The target is the bacterial sulfur carrier protein ThiS: MTDIEVIVNGAPHRVASGATIRDLLLALGLGAKPVAVERNREVVPRARHDQTSLCAGDRLELVTFVGGG

The starting antibody Fv, numbered sequentially along its heavy (H:) and light (L:) chains, is: VH: EVQLLESGGGLVQPGGSLRLSCAASGFEFSTYDMSWVRQAPGKGLEWVSSISDDGSSTYYADSVKGRFTISRDNSKNTLYLQMNSLRAEDTAVYYCARKPKLQLPVFNGTPVWGQGTTVTVSS VL: QAVLTQPASLSASPGASASLTCTLRSGINAGGYWIYWYQQKPGSPPQYLLRYATEYVKQQGSGVPSRFSGSKDASANAGILLISGLQSEDEADYYCMIDHDDGEVFGGGTKLTVL

Modelled complex:
Amino acid sequence: MTDIEVIVNGAPHRVASGATIRDLLLALGLGAKPVAVERNREVVPRARHDQTSLCAGDRLELVTFVGGG
Amino acid sequence: EVQLLESGGGLVQPGGSLRLSCAASGFEFSTYDMSWVRQAPGKGLEWVSSISDDGSSTYYADSVKGRFTISRDNSKNTLYLQMNSLRAEDTAVYYCARKPKLQLPVFNGTPVWGQGTTVTVSS
Amino acid sequence: QAVLTQPASLSASPGASASLTCTLRSGINAGGYWIYWYQQKPGSPPQYLLRYATEYVKQQGSGVPSRFSGSKDASANAGILLISGLQSEDEADYYCMIDHDDGEVFGGGTKLTVL
Repeated sequence: MTDIEVIVNGAPHRVASGATIRDLLLALGLGAKPVAVERNREVVPRARHDQTSLCAGDRLELVTFVGGG
Repeated sequence: EVQLLESGGGLVQPGGSLRLSCAASGFEFSTYDMSWVRQAPGKGLEWVSSISDDGSSTYYADSVKGRFTISRDNSKNTLYLQMNSLRAEDTAVYYCARKPKLQLPVFNGTPVWGQGTTVTVSS
Repeated sequence: QAVLTQPASLSASPGASASLTCTLRSGINAGGYWIYWYQQKPGSPPQYLLRYATEYVKQQGSGVPSRFSGSKDASANAGILLISGLQSEDEADYYCMIDHDDGEVFGGGTKLTVL
């Protein structure tokens, strides 16, 4: 029920408090896709996505590789 | 209330054509990806085709590629499936389905299915 | 090889629990997917039950009782639909689904018999 707001590629998104970067990627349907993530202008390696909790106001840039969409 | 109402099914000979329609109401149709899913008598569910919310991307199962064309008219809240070169194995109930939202908040925009329309391909 | 495999049938007693599995093909990791569950009774269209990706990323369908829940078993590479407190009206076909390779892929369905 408790949500926080993060900015993803310039647009606001609401996520459950306690959610990680991995949780966000799964919610967006990107869990099986190669995705580069910057959080607050710092690269977050894929190995840390499931351990990096999101905070209100975080700014995330997601870059997917071309796969037809 | 969210509703999807399919129409256009019927009996058709092999090689024939049919156009299915799905009238959407109770939600903002233009913001949802949509799909067609079919079920042959006594069989499971088989995905047929999907289309993005703005219609810019379309996808087809290998079994229907080149014969079926999915489209939508967002001004009429209607999804279509043009079925050409029909075969006996296309006999099924065809369901119109609203795909869920994949953007947050995840708690909005659930899958919704219509009641189906029956297509019978038989000599 | 089928992308999703479900047992064809499962029986359980009223009041017990049923664990319905949806196993992904080797090479496709269940951890990367929303796993959708649908219930279908004879003569009716499928009805959405829920979808599950993680504890924080899951969605219960409107009006679906909390005794229906989703999970994953990473060691088995599977999604799981748990139905607790089984009732006679839970007798139905159950399908899992994932979005894979720009399409939707359904499992073959499990017929659940309650008795």

All structures and binding effects described here are computed predictions rather than measurements.

## Mutant 1: L:A53D

The edit L:A53D, in CDR-L2, sharply reduces predicted binding relative to the starting design. L:Ala53 rests against Leu26 in a target helix, whereas the aspartate mutant cannot be placed reliably on the target. A carboxylate is probably costly beside this hydrophobic side chain.

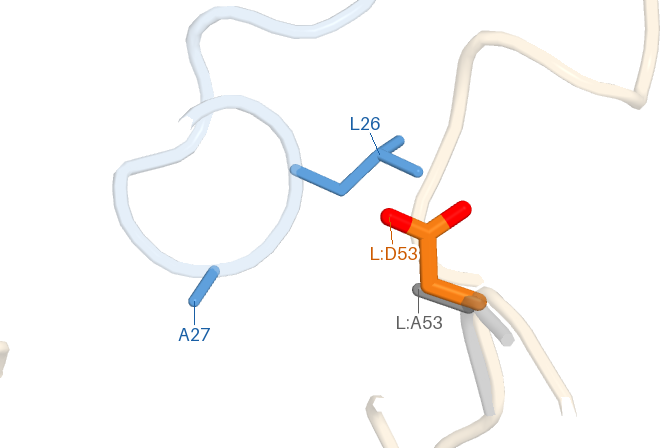
L:A53D laid onto the earlier design's pose, with the old side chain in gray, the new one in orange and target Leu26 and Ala27 in blue. In every panel, a dashed line is a polar contact in that particular model; the description keeps to bonds found in a majority of the models.

## Mutant 2: L:V57I

Predicted binding is greatly reduced by L:V57I, also in CDR-L2. L:Val57 lies against Asp23 and Ala27 of the target helix, and isoleucine yields no dependable model of the complex. Such sensitivity to one added carbon suggests a tight fit.

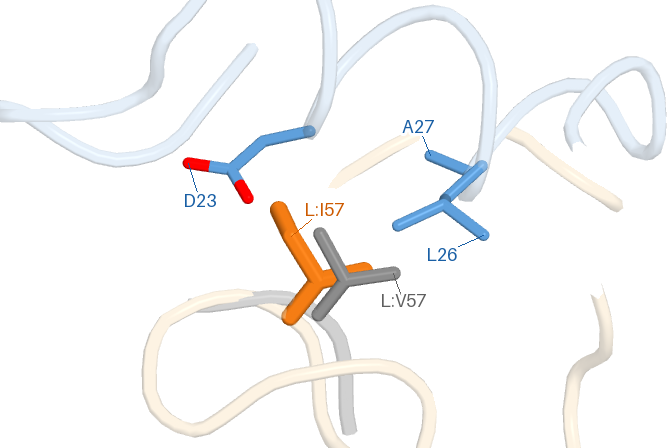
L:V57I beside target Asp23, Leu26 and Ala27.

## Mutant 3: L:W34E

With L:W34E in CDR-L1, predicted binding is reduced. L:Trp34 hydrogen-bonds to the target backbone at Leu26 and Ala27 and covers Ala27, while glutamate only grazes the pair, presumably for want of the indole's donor and broad surface. Elsewhere, H:Leu104 loses target His13 and Val15, although H:Gln103 picks up His13.

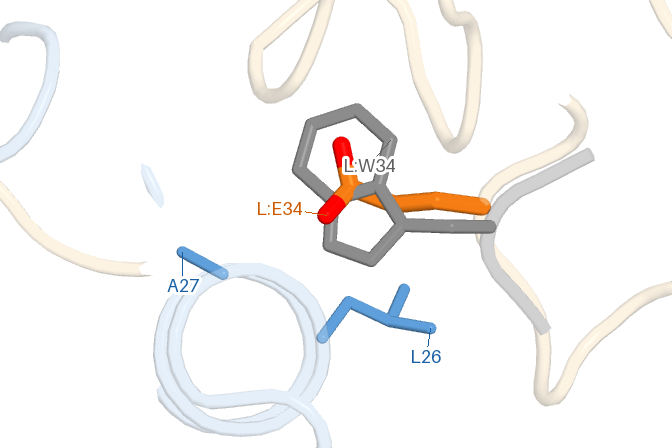
L:W34E with target Leu26 and Ala27.

## Mutant 4: L:W34Y

L:W34Y leaves predicted binding severely reduced. The tryptophan's backbone hydrogen bonds and packing give way to a complex too uncertain to interpret. Aromatic character alone appears insufficient, though the contacts do not explain why tyrosine fares worse than glutamate.

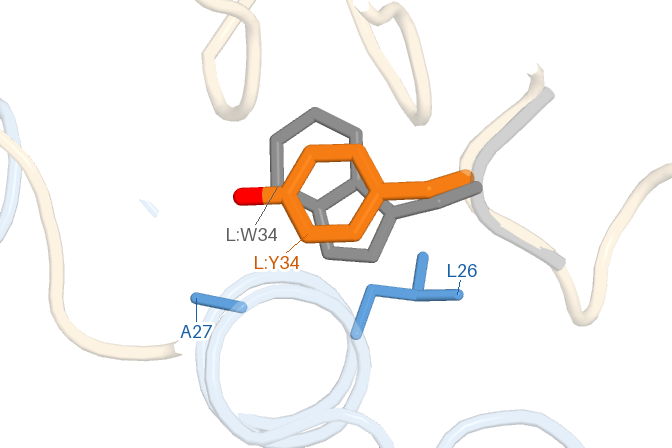
L:W34Y with target Leu26 and Ala27.

## Mutant 5: L:G31E

Predicted binding is essentially unchanged by L:G31E in CDR-L1. The glycine's backbone hydrogen bond to target Arg22 is replaced by a salt bridge to the same residue. Meanwhile, H:Leu102 loses target Leu28, and H:Leu104 loses target Arg14 and Val15, which may cancel any benefit of pairing the charges. The starting design remains the current lead.

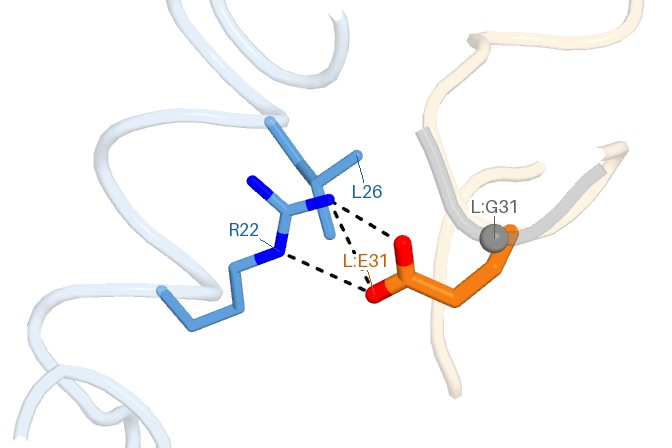
L:G31E near target Arg22 and Leu26.

## Mutant 6: H:L104F

H:L104F, in CDR-H3, improves predicted binding, and this mutant becomes the current lead. The leucine touches target His13, Arg14, Val15 and Ala27, whereas the phenylalanine keeps only His13 and Arg14. A large, flat ring may suit the surface between the target's strand and helix, but the shorter contact list does not itself explain the gain.

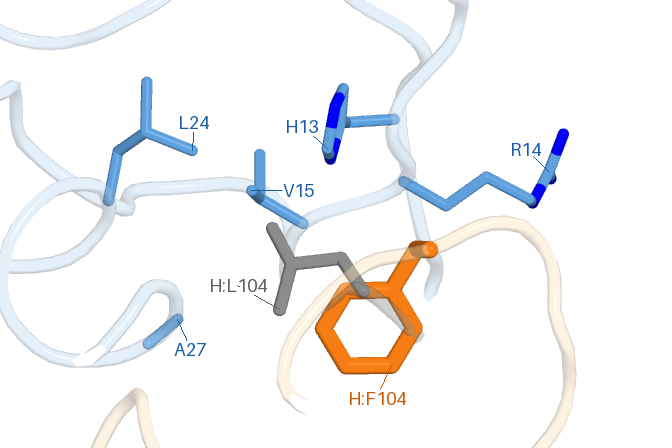
H:L104F among target His13, Arg14, Val15, Leu24 and Ala27.

## Mutant 7: L:G32K

Adding L:G32K, in CDR-L1, reduces predicted binding. In the current lead, L:Gly32 only skims target Arg22, Leu26, Gly31 and Ala32. Lysine makes fuller contact with the target loop at Gly31 and Ala32 but brings a positive charge near target Arg46, and repulsion plausibly outweighs the added packing.

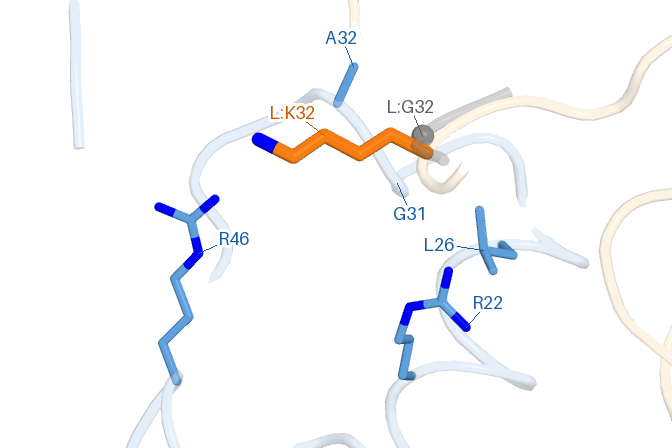
L:G32K with target Arg22, Leu26, Gly31, Ala32 and Arg46.

## Mutant 8: L:V57Y

With L:V57Y, predicted binding is sharply reduced. Valine fits against target Asp23 and Ala27, but no trustworthy arrangement emerges for tyrosine. Together with the isoleucine result, this suggests little room for a larger side chain against the helix.

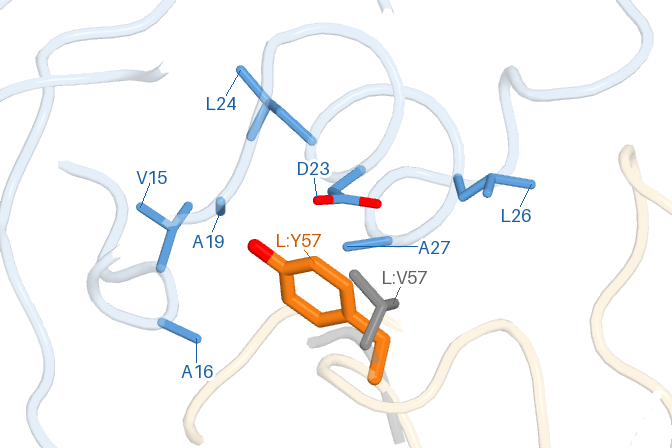
L:V57Y and the surrounding target residues, including Asp23, Leu24, Leu26 and Ala27.

## Mutant 9: L:G32F

Predicted binding is reduced by L:G32F. Where glycine makes glancing contacts, phenylalanine presses against target Arg22, Gly31 and Ala32 and forms a main-chain hydrogen bond with Ala32. However, H:Leu102 loses target Leu28, H:Phe104 loses target Arg14, and L:Gly31 loses its hydrogen bond to target Arg22. The ring seems to be accommodated at the expense of the wider interface.

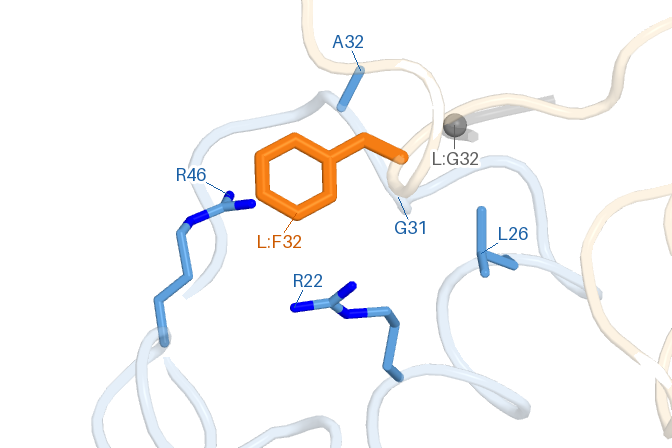
L:G32F with target Arg22, Leu26, Gly31, Ala32 and Arg46.

## Mutant 10: L:G32M

The L:G32M mutant shows reduced predicted binding. Methionine settles against target Gly31 and Ala32, which glycine merely brushes. H:Gln103 also gains a main-chain hydrogen bond to target Ala27, and H:Phe104 reaches target Leu24. These added contacts leave the reduction unexplained.

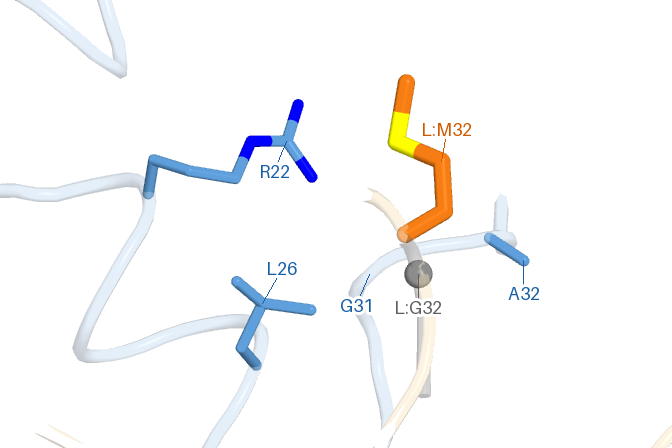
L:G32M beside target Arg22, Leu26, Gly31 and Ala32.

## Mutant 11: H:L102Y

In CDR-H3, H:L102Y reduces predicted binding. H:Leu102 makes a hydrophobic contact with target Leu28 at the end of the helix, while tyrosine spreads over Ala27, Leu28 and Gly29. Its rigid ring and polar hydroxyl may match this patch less well despite the wider coverage.

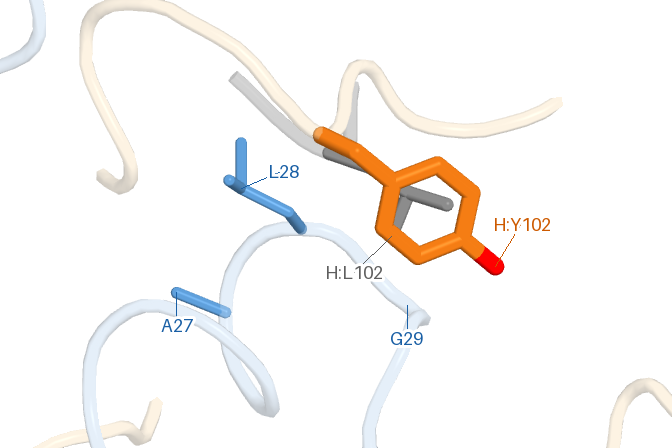
H:L102Y with target Ala27, Leu28 and Gly29.

## Mutant 12: H:L102D

With H:L102D, predicted binding is also reduced. The leucine's packing against target Leu28 dwindles to marginal contact between aspartate and target Ala27 and Leu28. A short, charged side chain is a poor partner for leucine, and both edits here are consistent with a preference for an aliphatic residue.

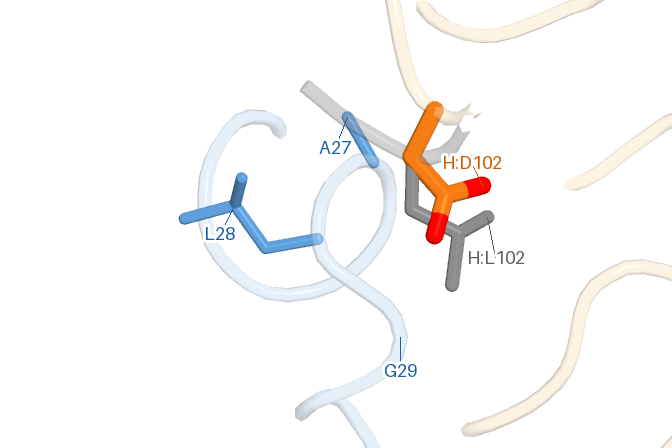
H:L102D with target Ala27, Leu28 and Gly29.

## Mutant 13: H:P105F

Predicted binding is improved by H:P105F in CDR-H3, which joins H:L104F in the current lead. Proline contacts only target Arg14, whereas phenylalanine extends across the strand residues Asp3, Arg14, Val15 and Ala16. Its neighbor H:Phe104 gives up target Arg14 and gains Ala19 and Asp23. The gain probably comes from the two rings sharing a larger surface, one over the strands and the other toward the helix.

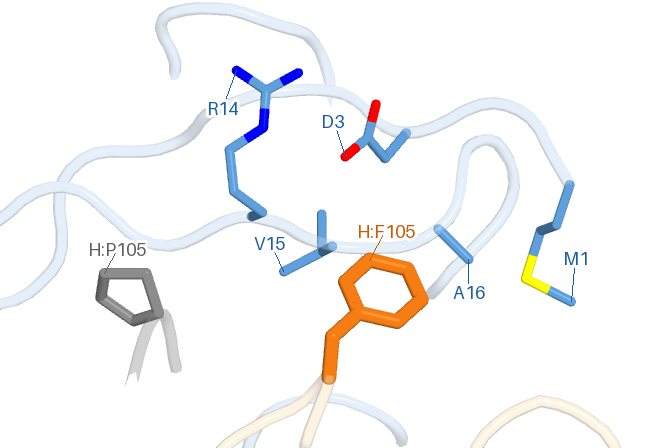
H:P105F, with the old binder laid onto the new pose, beside target Met1, Asp3, Arg14, Val15 and Ala16.

## Mutant 14: L:G32I

L:G32I greatly reduces predicted binding. In the current lead, L:Gly32 forms a main-chain hydrogen bond with target Ala32. Isoleucine trades this for packing against target Gly31 and Ala32, while H:Phe104 loses target Ala16, Ala19 and Asp23. A beta-branched residue may constrain the loop enough to shift the binder as a whole.

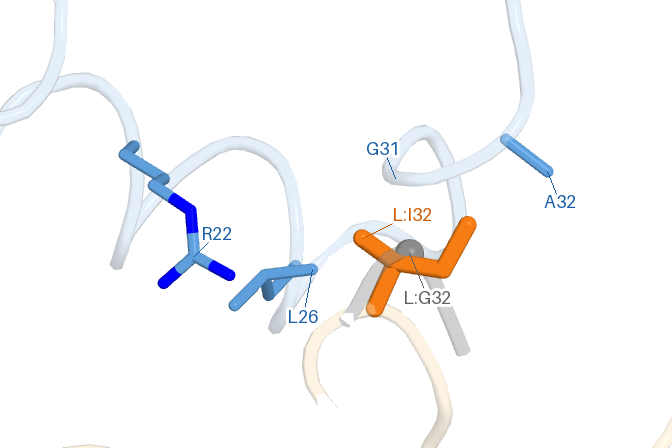
L:G32I near target Arg22, Leu26, Gly31 and Ala32.

## Mutant 15: L:G32D

With L:G32D, predicted binding is improved, and the edit is carried into the current lead. Aspartate replaces the glycine's hydrogen bond with a salt bridge to target Arg22 and packing against target Gly31 and Ala32, although L:Ala53 loses contact with target Leu26. Every other replacement tried here also touches those two loop residues, so the negative charge is the likely source of the gain.

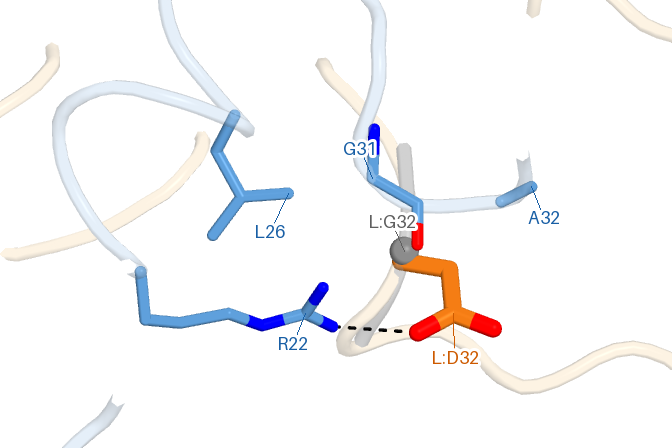
L:G32D near target Arg22, Leu26, Gly31 and Ala32.

## Mutant 16: L:G31L

L:G31L leaves predicted binding effectively unchanged and is not retained. Both glycine and leucine hydrogen-bond to target Arg22 through the backbone. Given the similar outcome with glutamate, the side chain here appears to have little net effect.

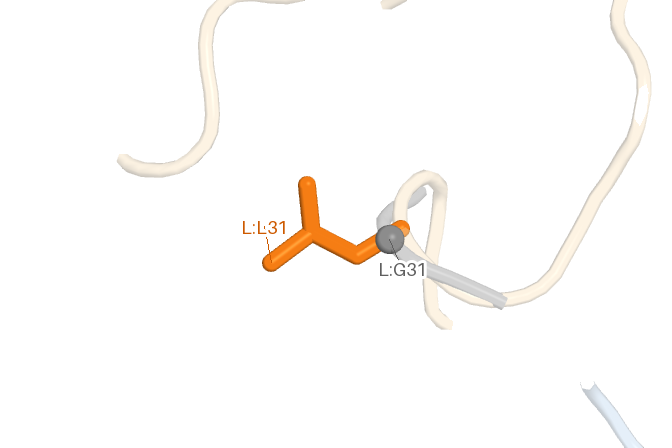
L:G31L, with no target residue close enough to be drawn.

## The final design and its interface

The best design combines H:L104F, H:P105F and L:G32D: VH: EVQLLESGGGLVQPGGSLRLSCAASGFEFSTYDMSWVRQAPGKGLEWVSSISDDGSSTYYADSVKGRFTISRDNSKNTLYLQMNSLRAEDTAVYYCARKPKLQFFVFNGTPVWGQGTTVTVSS VL: QAVLTQPASLSASPGASASLTCTLRSGINAGDYWIYWYQQKPGSPPQYLLRYATEYVKQQGSGVPSRFSGSKDASANAGILLISGLQSEDEADYYCMIDHDDGEVFGGGTKLTVL

Its predicted binding is greatly improved over the start, and its interface is modelled with confidence.

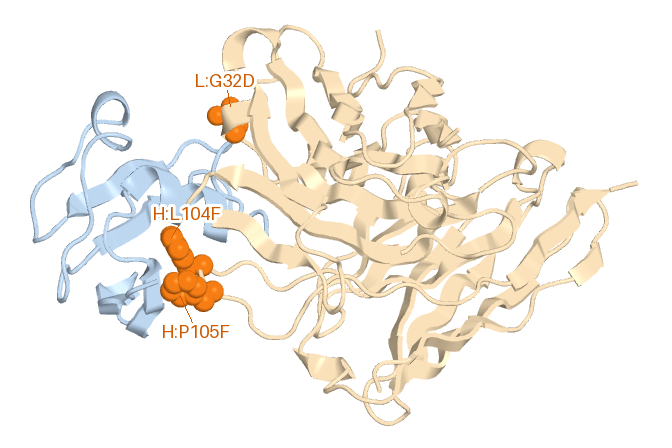
The final complex, with the target in pale blue, the binder in pale orange and side chains that differ from the start as orange spheres.

On the heavy chain, the predictions favor a hydrophobic CDR-H3 with two adjacent aromatic rings. H:Phe104 spans target Val15, Ala16, Ala19, Asp23, Leu24 and Ala27, and H:Phe105 covers target Met1, Asp3, Arg14, Val15 and Ala16. Against target Leu28, H:Leu102 is preferred to tyrosine or aspartate.

On the light chain, they favor a short acidic residue, L:Asp32, paired with target Arg22, and disfavor positive or bulky hydrophobic side chains there. Along the target helix, they call for the indole of L:Trp34, the compact L:Val57 and the small, uncharged L:Ala53, and they argue against even the conservative edits L:W34Y and L:V57I. L:Thr54 and L:Tyr56 also engage target Asp23, and L:Tyr33 meets target Ala32, but alternatives at these positions are untested. Only L:Gly31 accepts every replacement tried with little change in predicted binding.